# Antibody variants against the RNA polymerase omega subunit

The target was DNA-directed RNA polymerase subunit omega from Clostridia.

Target sequence (residues cited without a prefix): MKQPSLDELEKRAGSKYALAVLAAKRARMLTESQFAAQYPKGTKPVTIALMEIAAGKIKYEWGKKKA

Starting antibody Fv (heavy chain H: and light chain L:, each numbered sequentially): VH: EVQLVQSGAEVKKPGESLKISCKGSGYIFTHHVIGWVRQMPGKGLEWMGIINPEYSVIRYSPSFQGQVTISADKSITTAYLQWSSLKASDTAMYYCARDHNIFFEDHRMLWGQGTLVTVSS VL: DIVMTQTPLSSPVTLGQPASISCRSSQSVADSDGTNLLSWLQQRPGQPPRLLIYEASNRDSGVPDRFSGSGAGTDFTLKISRVEAEDVGVYYCMQILRLPPTFGGGTKVEIK

This is the structural model for those sequences.
């Protein structure tokens, strides 16, 4: 299985909705900046984003830091 | 403390091999790529290549493809830069660096202190 | 490769006076969201580089507010409002939009 479990991903993101938003934002950035080249050839940006979330790499923010 | 610590300065002769190291500590090593940067004496910065230690994916600048080998040993959180046969033109300061990524919880850019490599007969 | 061109190559400055460094790229360094993936680095004599500014205008943590970055697309500026002795060194711009990442040639700031 190349993709982390849905339960693990939801736990790290805090909800299914937060998971979908976070994964989509990160996958777009990976696609546009071409930094996906640091990952194995043929790995889709969405899969990379989900793996990063599952590993706890991605900071969870709903906006800029409020004062 | 989050840091990149490089191996010490080297004095070598042309034709000798060399492997220099960059040890990351205080962070999860496999979460970040490590890049290598050359600075020739009195000159600017040149990107050499990167490694993603989680997947062992390596990308070289075209200018350095075939000239050096980048590797990592994630069990000791260390990246390497190596030459099979040094030339006098390899005389330079070599830095390892972890790039800035604002998406990551651990997002700060880090630079090693540098390794001076001197190649002379 | 995206070519990064810095001017001036050397900027001798009287203490307390401003300095301004230009960086121009051969093509846009903005992503499709309009974010400029342009960084400024400082290298003090005998030290490794250090991040000053990311995404063209954001100061990294611990960077004094006398440093400011501006610009978009292909034309960027780093300003030091009042140069201090510890600001002596070489400054580089760097783009990370495209592989390979590329650096400007550097601008040496020195006290005259």
């Amino acid at each position: 299985m190349k993709q982390p479990s849905l339960d693990e991903l939801e736990k790290r993101a805090g909800s299914k909705y937060a998971l979908a938003v976070l994964a989509a934002k990160r996958a777009r950035m990976l696609t546009e900046s071409q930094f996906a080249a640091q990952y194995p050839k043929g790995t889709k940006p969405v899969t990379i984003a989900l793996m990063e979330i599952a590993a706890g790499k991605i900071k969870y923010e709903w906006g800029k830091k409020k004062a | 403390e989050v840091q990149l610590v490089q191996s010490g300065a080297e004095v070598k002769k042309p034709g000798e091999s060399l492997k220099i190291s960059c040890k990351g500590s205080g962070y999860i090593f496999t979460h970040h790529v490590i890049g290598w940067v050359r600075q020739m004496p009195g000159k600017g910065l040149e990107w050499m290549g990167i490694i993603n230690p989680e997947y062992s994916v390596i990308r070289y600048s075209p200018s350095f493809q075939g000239q050096v080998t980048i590797s990592a040993d994630k069990s000791i959180t260390t990246a390497y830069l190596q030459w099979s046969s040094l030339k006098a033109s390899d005389t330079a300061m070599y830095y390892c660096a972890r790039d800035h990524n604002i998406f990551f919880e651990d997002h700060r850019m880090l630079w090693g202190q540098g390794t001076l490599v001197t190649v002379s007969s | 490769d995206i070519v990064m061109t810095q001017t001036p190559l050397s900027s001798p400055v009287t203490l307390g006076q401003p300095a301004s460094i230009s960086c121009r790229s051969s093509q846009s360094v903005a992503d499709s969201d309009g974010t400029n993936l342009l960084s400024w680095l400082q290298q003090r004599p005998g030290q490794p580089p250090r991040l000053l500014i990311y995404e063209a205008s954001n100061r990294d943590s611990g960077v004094p507010d006398r440093f400011s970055g501006s610009g978009a697309g292909t034309d960027f500026t780093l300003k030091i409002s009042r140069v201090e002795a510890e600001d002596v060194g070489v400054y580089y711009c760097m783009q990370i939009l495209r592989l390979p990442p590329t650096f400007g040639g550097g601008t040496k700031v020195e006290i005259k």

However plausible, all structures and binding effects described here were predicted rather than measured.

## Trial 1: L:p.Leu99Trp

L:Leu99, in CDR-L3, rested against Phe35. With tryptophan there, the variant performed on a par with the starting design in silico, and the start remained the running best. No reliable pose emerged to show how the larger ring was accommodated.

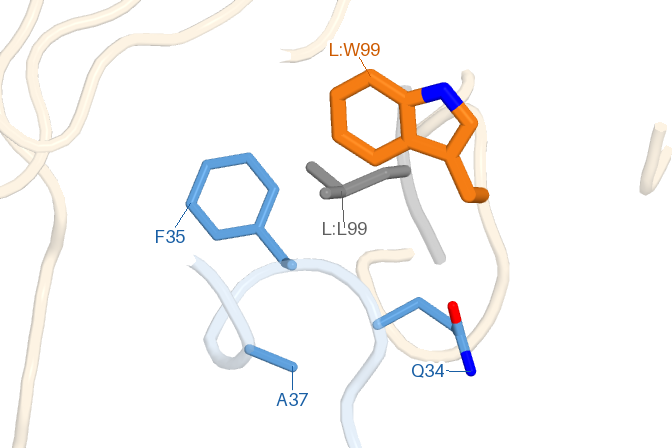
L:p.Leu99Trp near Gln34, Phe35 and Ala37, with the old side chain gray, the new one orange and target residues blue. Throughout, dashed lines are the polar contacts of just the one model drawn; only those that persist from model to model count as bonds in the text.

## Trial 2: H:p.His31Trp, H:p.Tyr55Phe, H:p.Val57Phe

H:His31 in CDR-H1 lay against Lys57. In CDR-H2, H:Tyr55 contacted Tyr39, Pro40 and Met51, while H:Val57 met Gln38, Tyr39 and Pro40. The three aromatic replacements together underperformed the running best in silico. The pose was uncertain, and this trial alone could not apportion the loss.

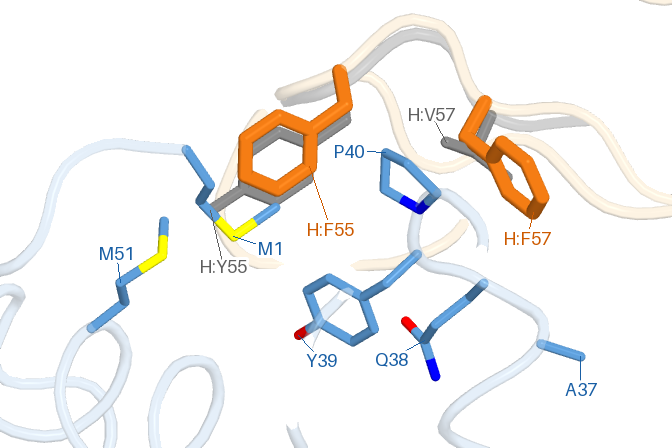
H:p.Val57Phe and H:p.Tyr55Phe with Gln38, Tyr39, Pro40 and Met51.

## Trial 3: H:p.Val57Phe

This edit changed only H:Val57, the small branched residue against Gln38, Tyr39 and Pro40. In silico, it underperformed the running best. Its contacts could not be assigned with confidence, but a phenyl ring may have been too bulky for a site that valine already filled.

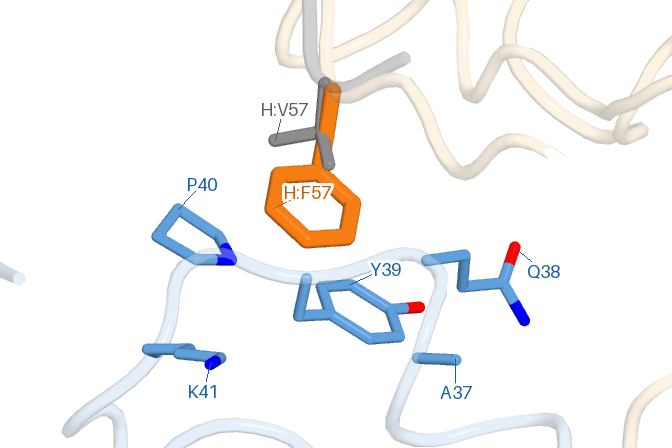
H:p.Val57Phe beside the target stretch from Ala37 to Lys41.

## Trial 4: H:p.Tyr55Ser

Serine replaced H:Tyr55, which had lain against Tyr39, Pro40 and Met51. The variant underperformed the running best in silico and gave no dependable pose. Serine kept a hydroxyl but lacked tyrosine's reach and broad face, so lost packing on this largely nonpolar patch was a likely cause.

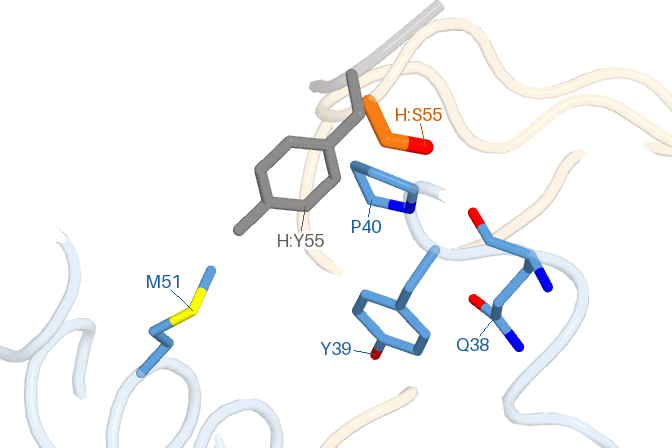
H:p.Tyr55Ser laid onto the earlier design's pose, with Gln38, Tyr39, Pro40 and Met51.

## Trial 5: H:p.Asn52Asp, H:p.Tyr55Phe, L:p.Ser32Ala

H:Asn52 in CDR-H2 packed against Gln38 and hydrogen-bonded to its backbone, and H:Tyr55 covered Tyr39, Pro40 and Met51. L:Ser32 in CDR-L1 touched and hydrogen-bonded to Glu32. Against the running best, the combination underperformed in silico, and its geometry was unresolved. Each edit removed a side-chain hydrogen-bond donor, which may have mattered, but none was tested alone.

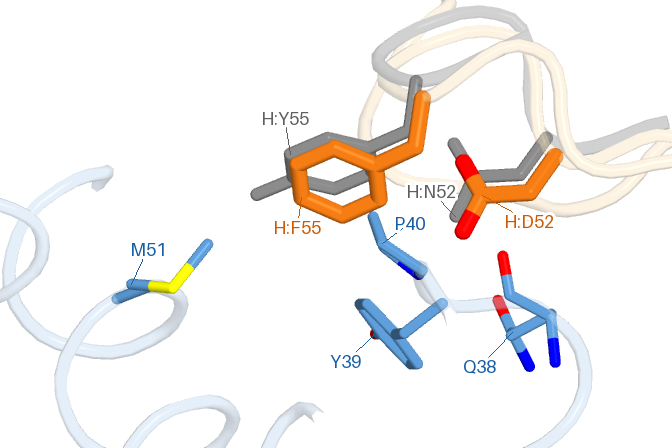
H:p.Tyr55Phe and H:p.Asn52Asp laid onto the earlier design's pose, near Gln38, Tyr39, Pro40 and Met51.

## Trial 6: H:p.His31Tyr, H:p.Asn52Gly, H:p.Ile102Leu

H:His31 contacted Lys57, H:Asn52 held Gln38, and the backbone of H:Ile102 in CDR-H3 hydrogen-bonded to Lys59. This set underperformed the running best in silico. No trustworthy pose was obtained. Glycine could not have reproduced asparagine's side-chain contacts, although either of the other edits might also have contributed.

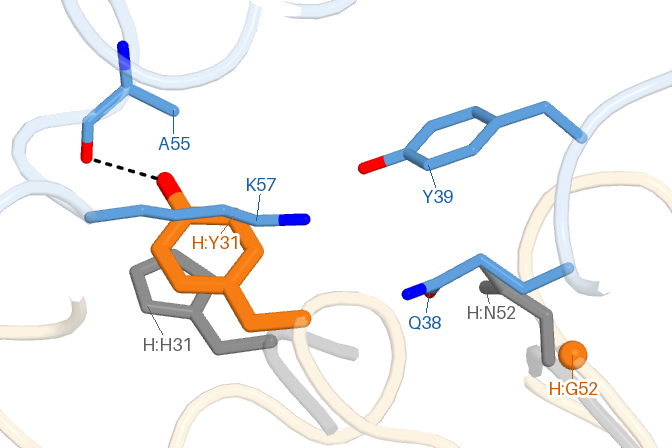
H:p.His31Tyr and H:p.Asn52Gly with Gln38, Tyr39, Ala55 and Lys57.

## Trial 7: H:p.Asn101Arg

H:Asn101 in CDR-H3 only grazed Arg26. The arginine variant roughly matched the running best in silico and was not carried forward. Placing two positive charges close together might have been costly, but without a reliable pose the neutral result went unexplained.

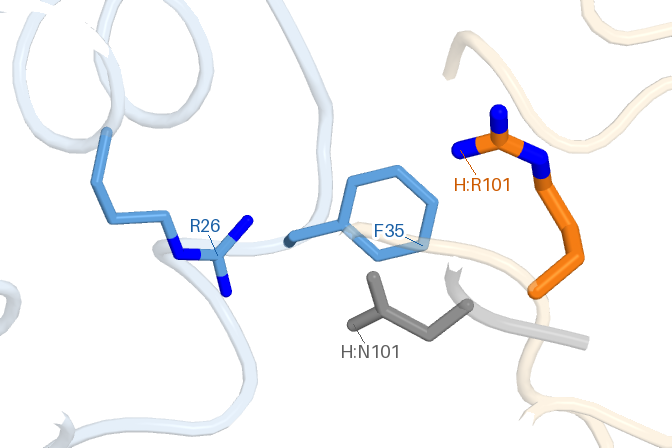
H:p.Asn101Arg near Arg26 and Phe35.

## Trial 8: L:p.Pro101Glu

L:Pro101 in CDR-L3 had no consistent contact with the target. With glutamate in its place, the design outperformed the start in silico by a wide margin and became the running best.

L:Glu101 hydrogen-bonded to Gln34, as did the backbone of L:Ile96. Packing was lost between H:Asn52 and Gln38 and between H:Phe104 and Glu52. A glutamine amide can both donate and accept hydrogen bonds, and the gain probably came from giving Gln34 partners, including a carboxylate where proline had offered no polar side chain. Removing the ring may also have let the loop adjust.

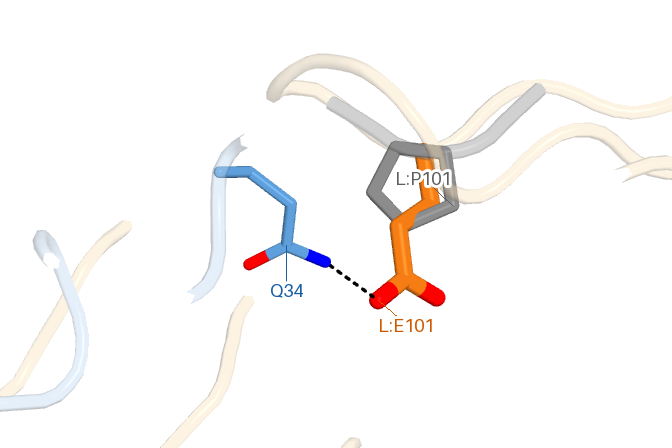
L:p.Pro101Glu beside Gln34.

## Trial 9: H:p.Arg59Trp

H:Arg59 in CDR-H2 hydrogen-bonded to the backbone of Ala37. Tryptophan underperformed the new running best heavily in silico. The complex could not be modelled with confidence, but a rigid indole was probably a poor substitute for a long, flexible donor reaching a backbone carbonyl.

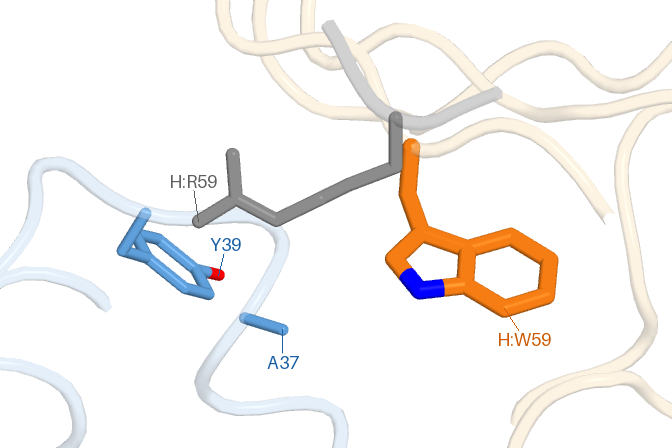
H:p.Arg59Trp near Ala37 and Tyr39.

## Trial 10: L:p.Arg98Ala

L:Arg98 in CDR-L3 made only glancing contact with Glu32, Ser33 and Gln34. Shortening it to alanine gave a variant that greatly underperformed the running best in silico.

Alanine merely brushed Ser33, and the pose shifted. CDR-H2 gained contacts, including a hydrogen bond from H:Tyr55 to Glu52, while H:His31 lost its packing with Lys57, H:Val33 with Gln38 and H:Tyr55 with Met1. Despite its light touch, arginine may have helped orient the antibody, perhaps through attraction to Glu32.

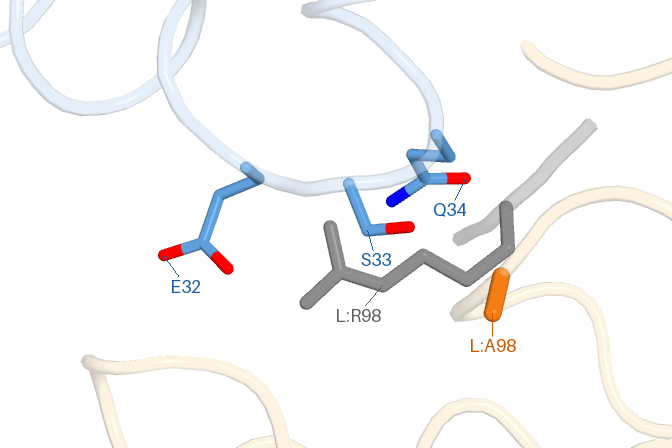
L:p.Arg98Ala with Glu32, Ser33 and Gln34.

## Trial 11: H:p.Val57Ala, H:p.Phe104Arg, L:p.Asp33Ala

H:Val57 sat against Gln38, Tyr39 and Pro40, and H:Phe104 in CDR-H3 against Lys57 and Ile58. L:Asp33 in CDR-L1 formed a salt bridge with Arg28. In silico, the triple variant severely underperformed the running best, and its pose was undetermined. Reduced packing, a positive charge beside Lys57 and removal of the salt bridge were possible causes that the trial could not separate.

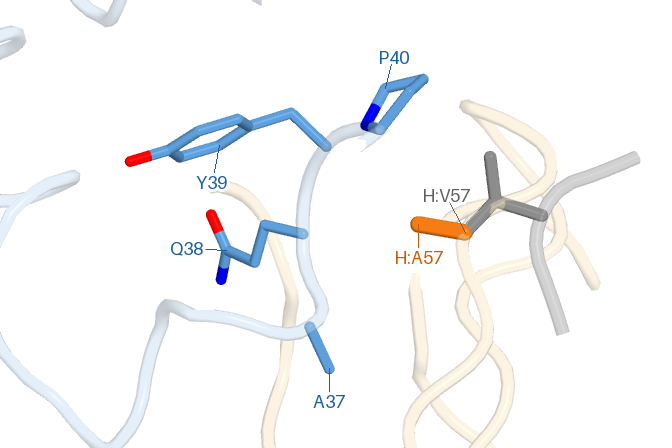
H:p.Val57Ala near Ala37, Gln38, Tyr39 and Pro40.

## Trial 12: H:p.Phe104Ile

Isoleucine replaced the H:Phe104 ring that lay against Lys57 and Ile58. The edit underperformed the running best in silico.

H:Ile104 made a main-chain hydrogen bond with Lys57 in place of that packing. H:His31 gained a bond to the Ala55 backbone and H:Phe103 reached Ile58, but H:Ile102 and H:Glu105 lost contacts with Lys59. Hydrophobicity alone seemed insufficient here, and the flat ring probably seated the loop better than a branched chain did.

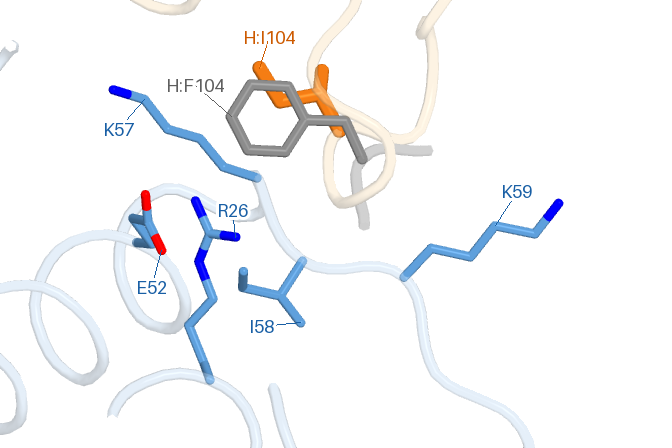
H:p.Phe104Ile among Arg26, Glu52, Lys57, Ile58 and Lys59.

## Trial 13: H:p.Glu105Asp

H:Glu105 in CDR-H3 shared a main-chain hydrogen bond with Lys57 and lay along Lys59. Aspartate, one methylene shorter, underperformed the running best in silico.

H:Asp105 kept neither contact and only skimmed Met29. H:Arg59 gained packing against Ala37, but H:Phe103 left Arg26 and the salt bridge between L:Asp33 and Arg28 disappeared. Since the charge was unchanged, glutamate's length was the likely advantage.

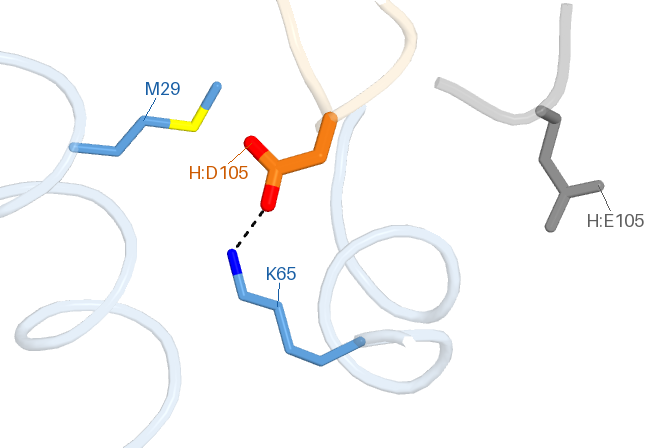
H:p.Glu105Asp with Met29 and Lys65, the earlier binder laid onto the new pose.

## Trial 14: L:p.Asp31Leu

L:Asp31 in CDR-L1 scarcely reached Met29, and in the starting design it had sat near the like-charged Glu32. The leucine variant outperformed the running best in silico and took its place.

L:Leu31 packed against Met29 and Glu32, and L:Leu37 met Phe35. L:Ser32 lost its packing with Glu32, and L:Asp33 its salt bridge with Arg28. A neutral, hydrophobic side chain probably suited both methionine and the aliphatic stem of glutamate while avoiding charge repulsion.

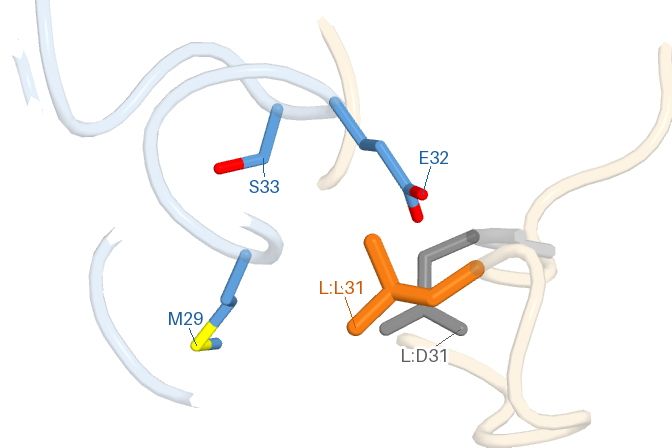
L:p.Asp31Leu beside Met29, Glu32 and Ser33.

## Trial 15: H:p.Val33Ser, H:p.Ile102Pro, L:p.Leu31Val

H:Val33 in CDR-H1 touched Gln38, the H:Ile102 backbone hydrogen-bonded to Lys59, and L:Leu31 lay against Met29 and Glu32. Together the edits outperformed the running best in silico, and all were kept.

H:Ser33 hydrogen-bonded to Gln38, and L:Val31 retained leucine's partners. H:Pro102 packed against Met29 and Phe35, with a backbone hydrogen bond to Arg26. H:Asn101 also engaged Arg26 and Phe35, and H:Asn52 regained its packing with Gln38, whereas H:Ile50 left Gln38 and L:Leu37 left Phe35. Proline may have stiffened CDR-H3 in a useful shape while serine supplied a polar partner, but no single edit could be credited.

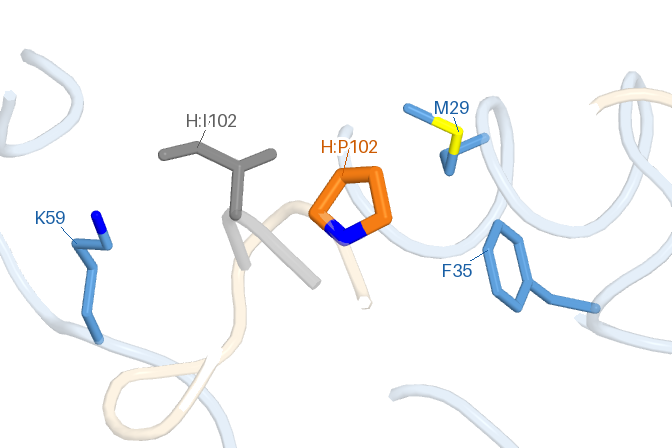
H:p.Ile102Pro with Met29, Phe35 and Lys59.

## The overall best

The trial 15 design far outperformed the start in silico and had a confidently predicted interface. Relative to the start, it carried H:p.Val33Ser, H:p.Ile102Pro, L:p.Asp31Val and L:p.Pro101Glu.

Final sequence: VH: EVQLVQSGAEVKKPGESLKISCKGSGYIFTHHSIGWVRQMPGKGLEWMGIINPEYSVIRYSPSFQGQVTISADKSITTAYLQWSSLKASDTAMYYCARDHNPFFEDHRMLWGQGTLVTVSS VL: DIVMTQTPLSSPVTLGQPASISCRSSQSVAVSDGTNLLSWLQQRPGQPPRLLIYEASNRDSGVPDRFSGSGAGTDFTLKISRVEAEDVGVYYCMQILRLPETFGGGTKVEIK

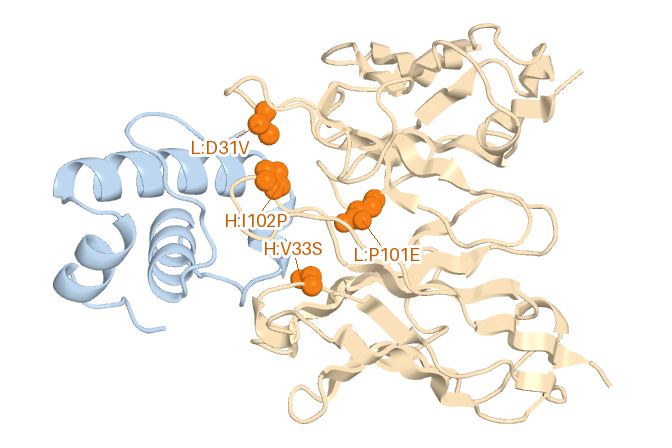
The whole final complex, with the target pale blue, the binder pale orange and side chains differing from the start as orange spheres.

## What the target wanted from a binder

The predictions favored a hydrogen-bond acceptor for Gln34, supplied by L:Glu101, and an aliphatic residue at L:31, rather than an acid, against Met29 and Glu32. They also favored keeping L:Arg98, which reached the Glu32 backbone in the final model.

Along Ala37 to Pro40, the preferred partners were the long donor H:Arg59, the aromatic H:Tyr55 and the compact H:Val57. Along Lys57 to Lys59, they were the ring of H:Phe104 and the full length of H:Glu105. H:Ser33 at Gln38 and H:Pro102 against Met29 and Phe35 were supported only as a group with L:Val31.

The predictions argued against bulky rings at H:57 and H:59, against shortening H:Tyr55, H:Glu105 or L:Arg98, and against isoleucine at H:104. Larger residues at L:99 and H:101 brought no computed benefit, and the salt bridge to Arg28 appeared dispensable when nearby packing improved.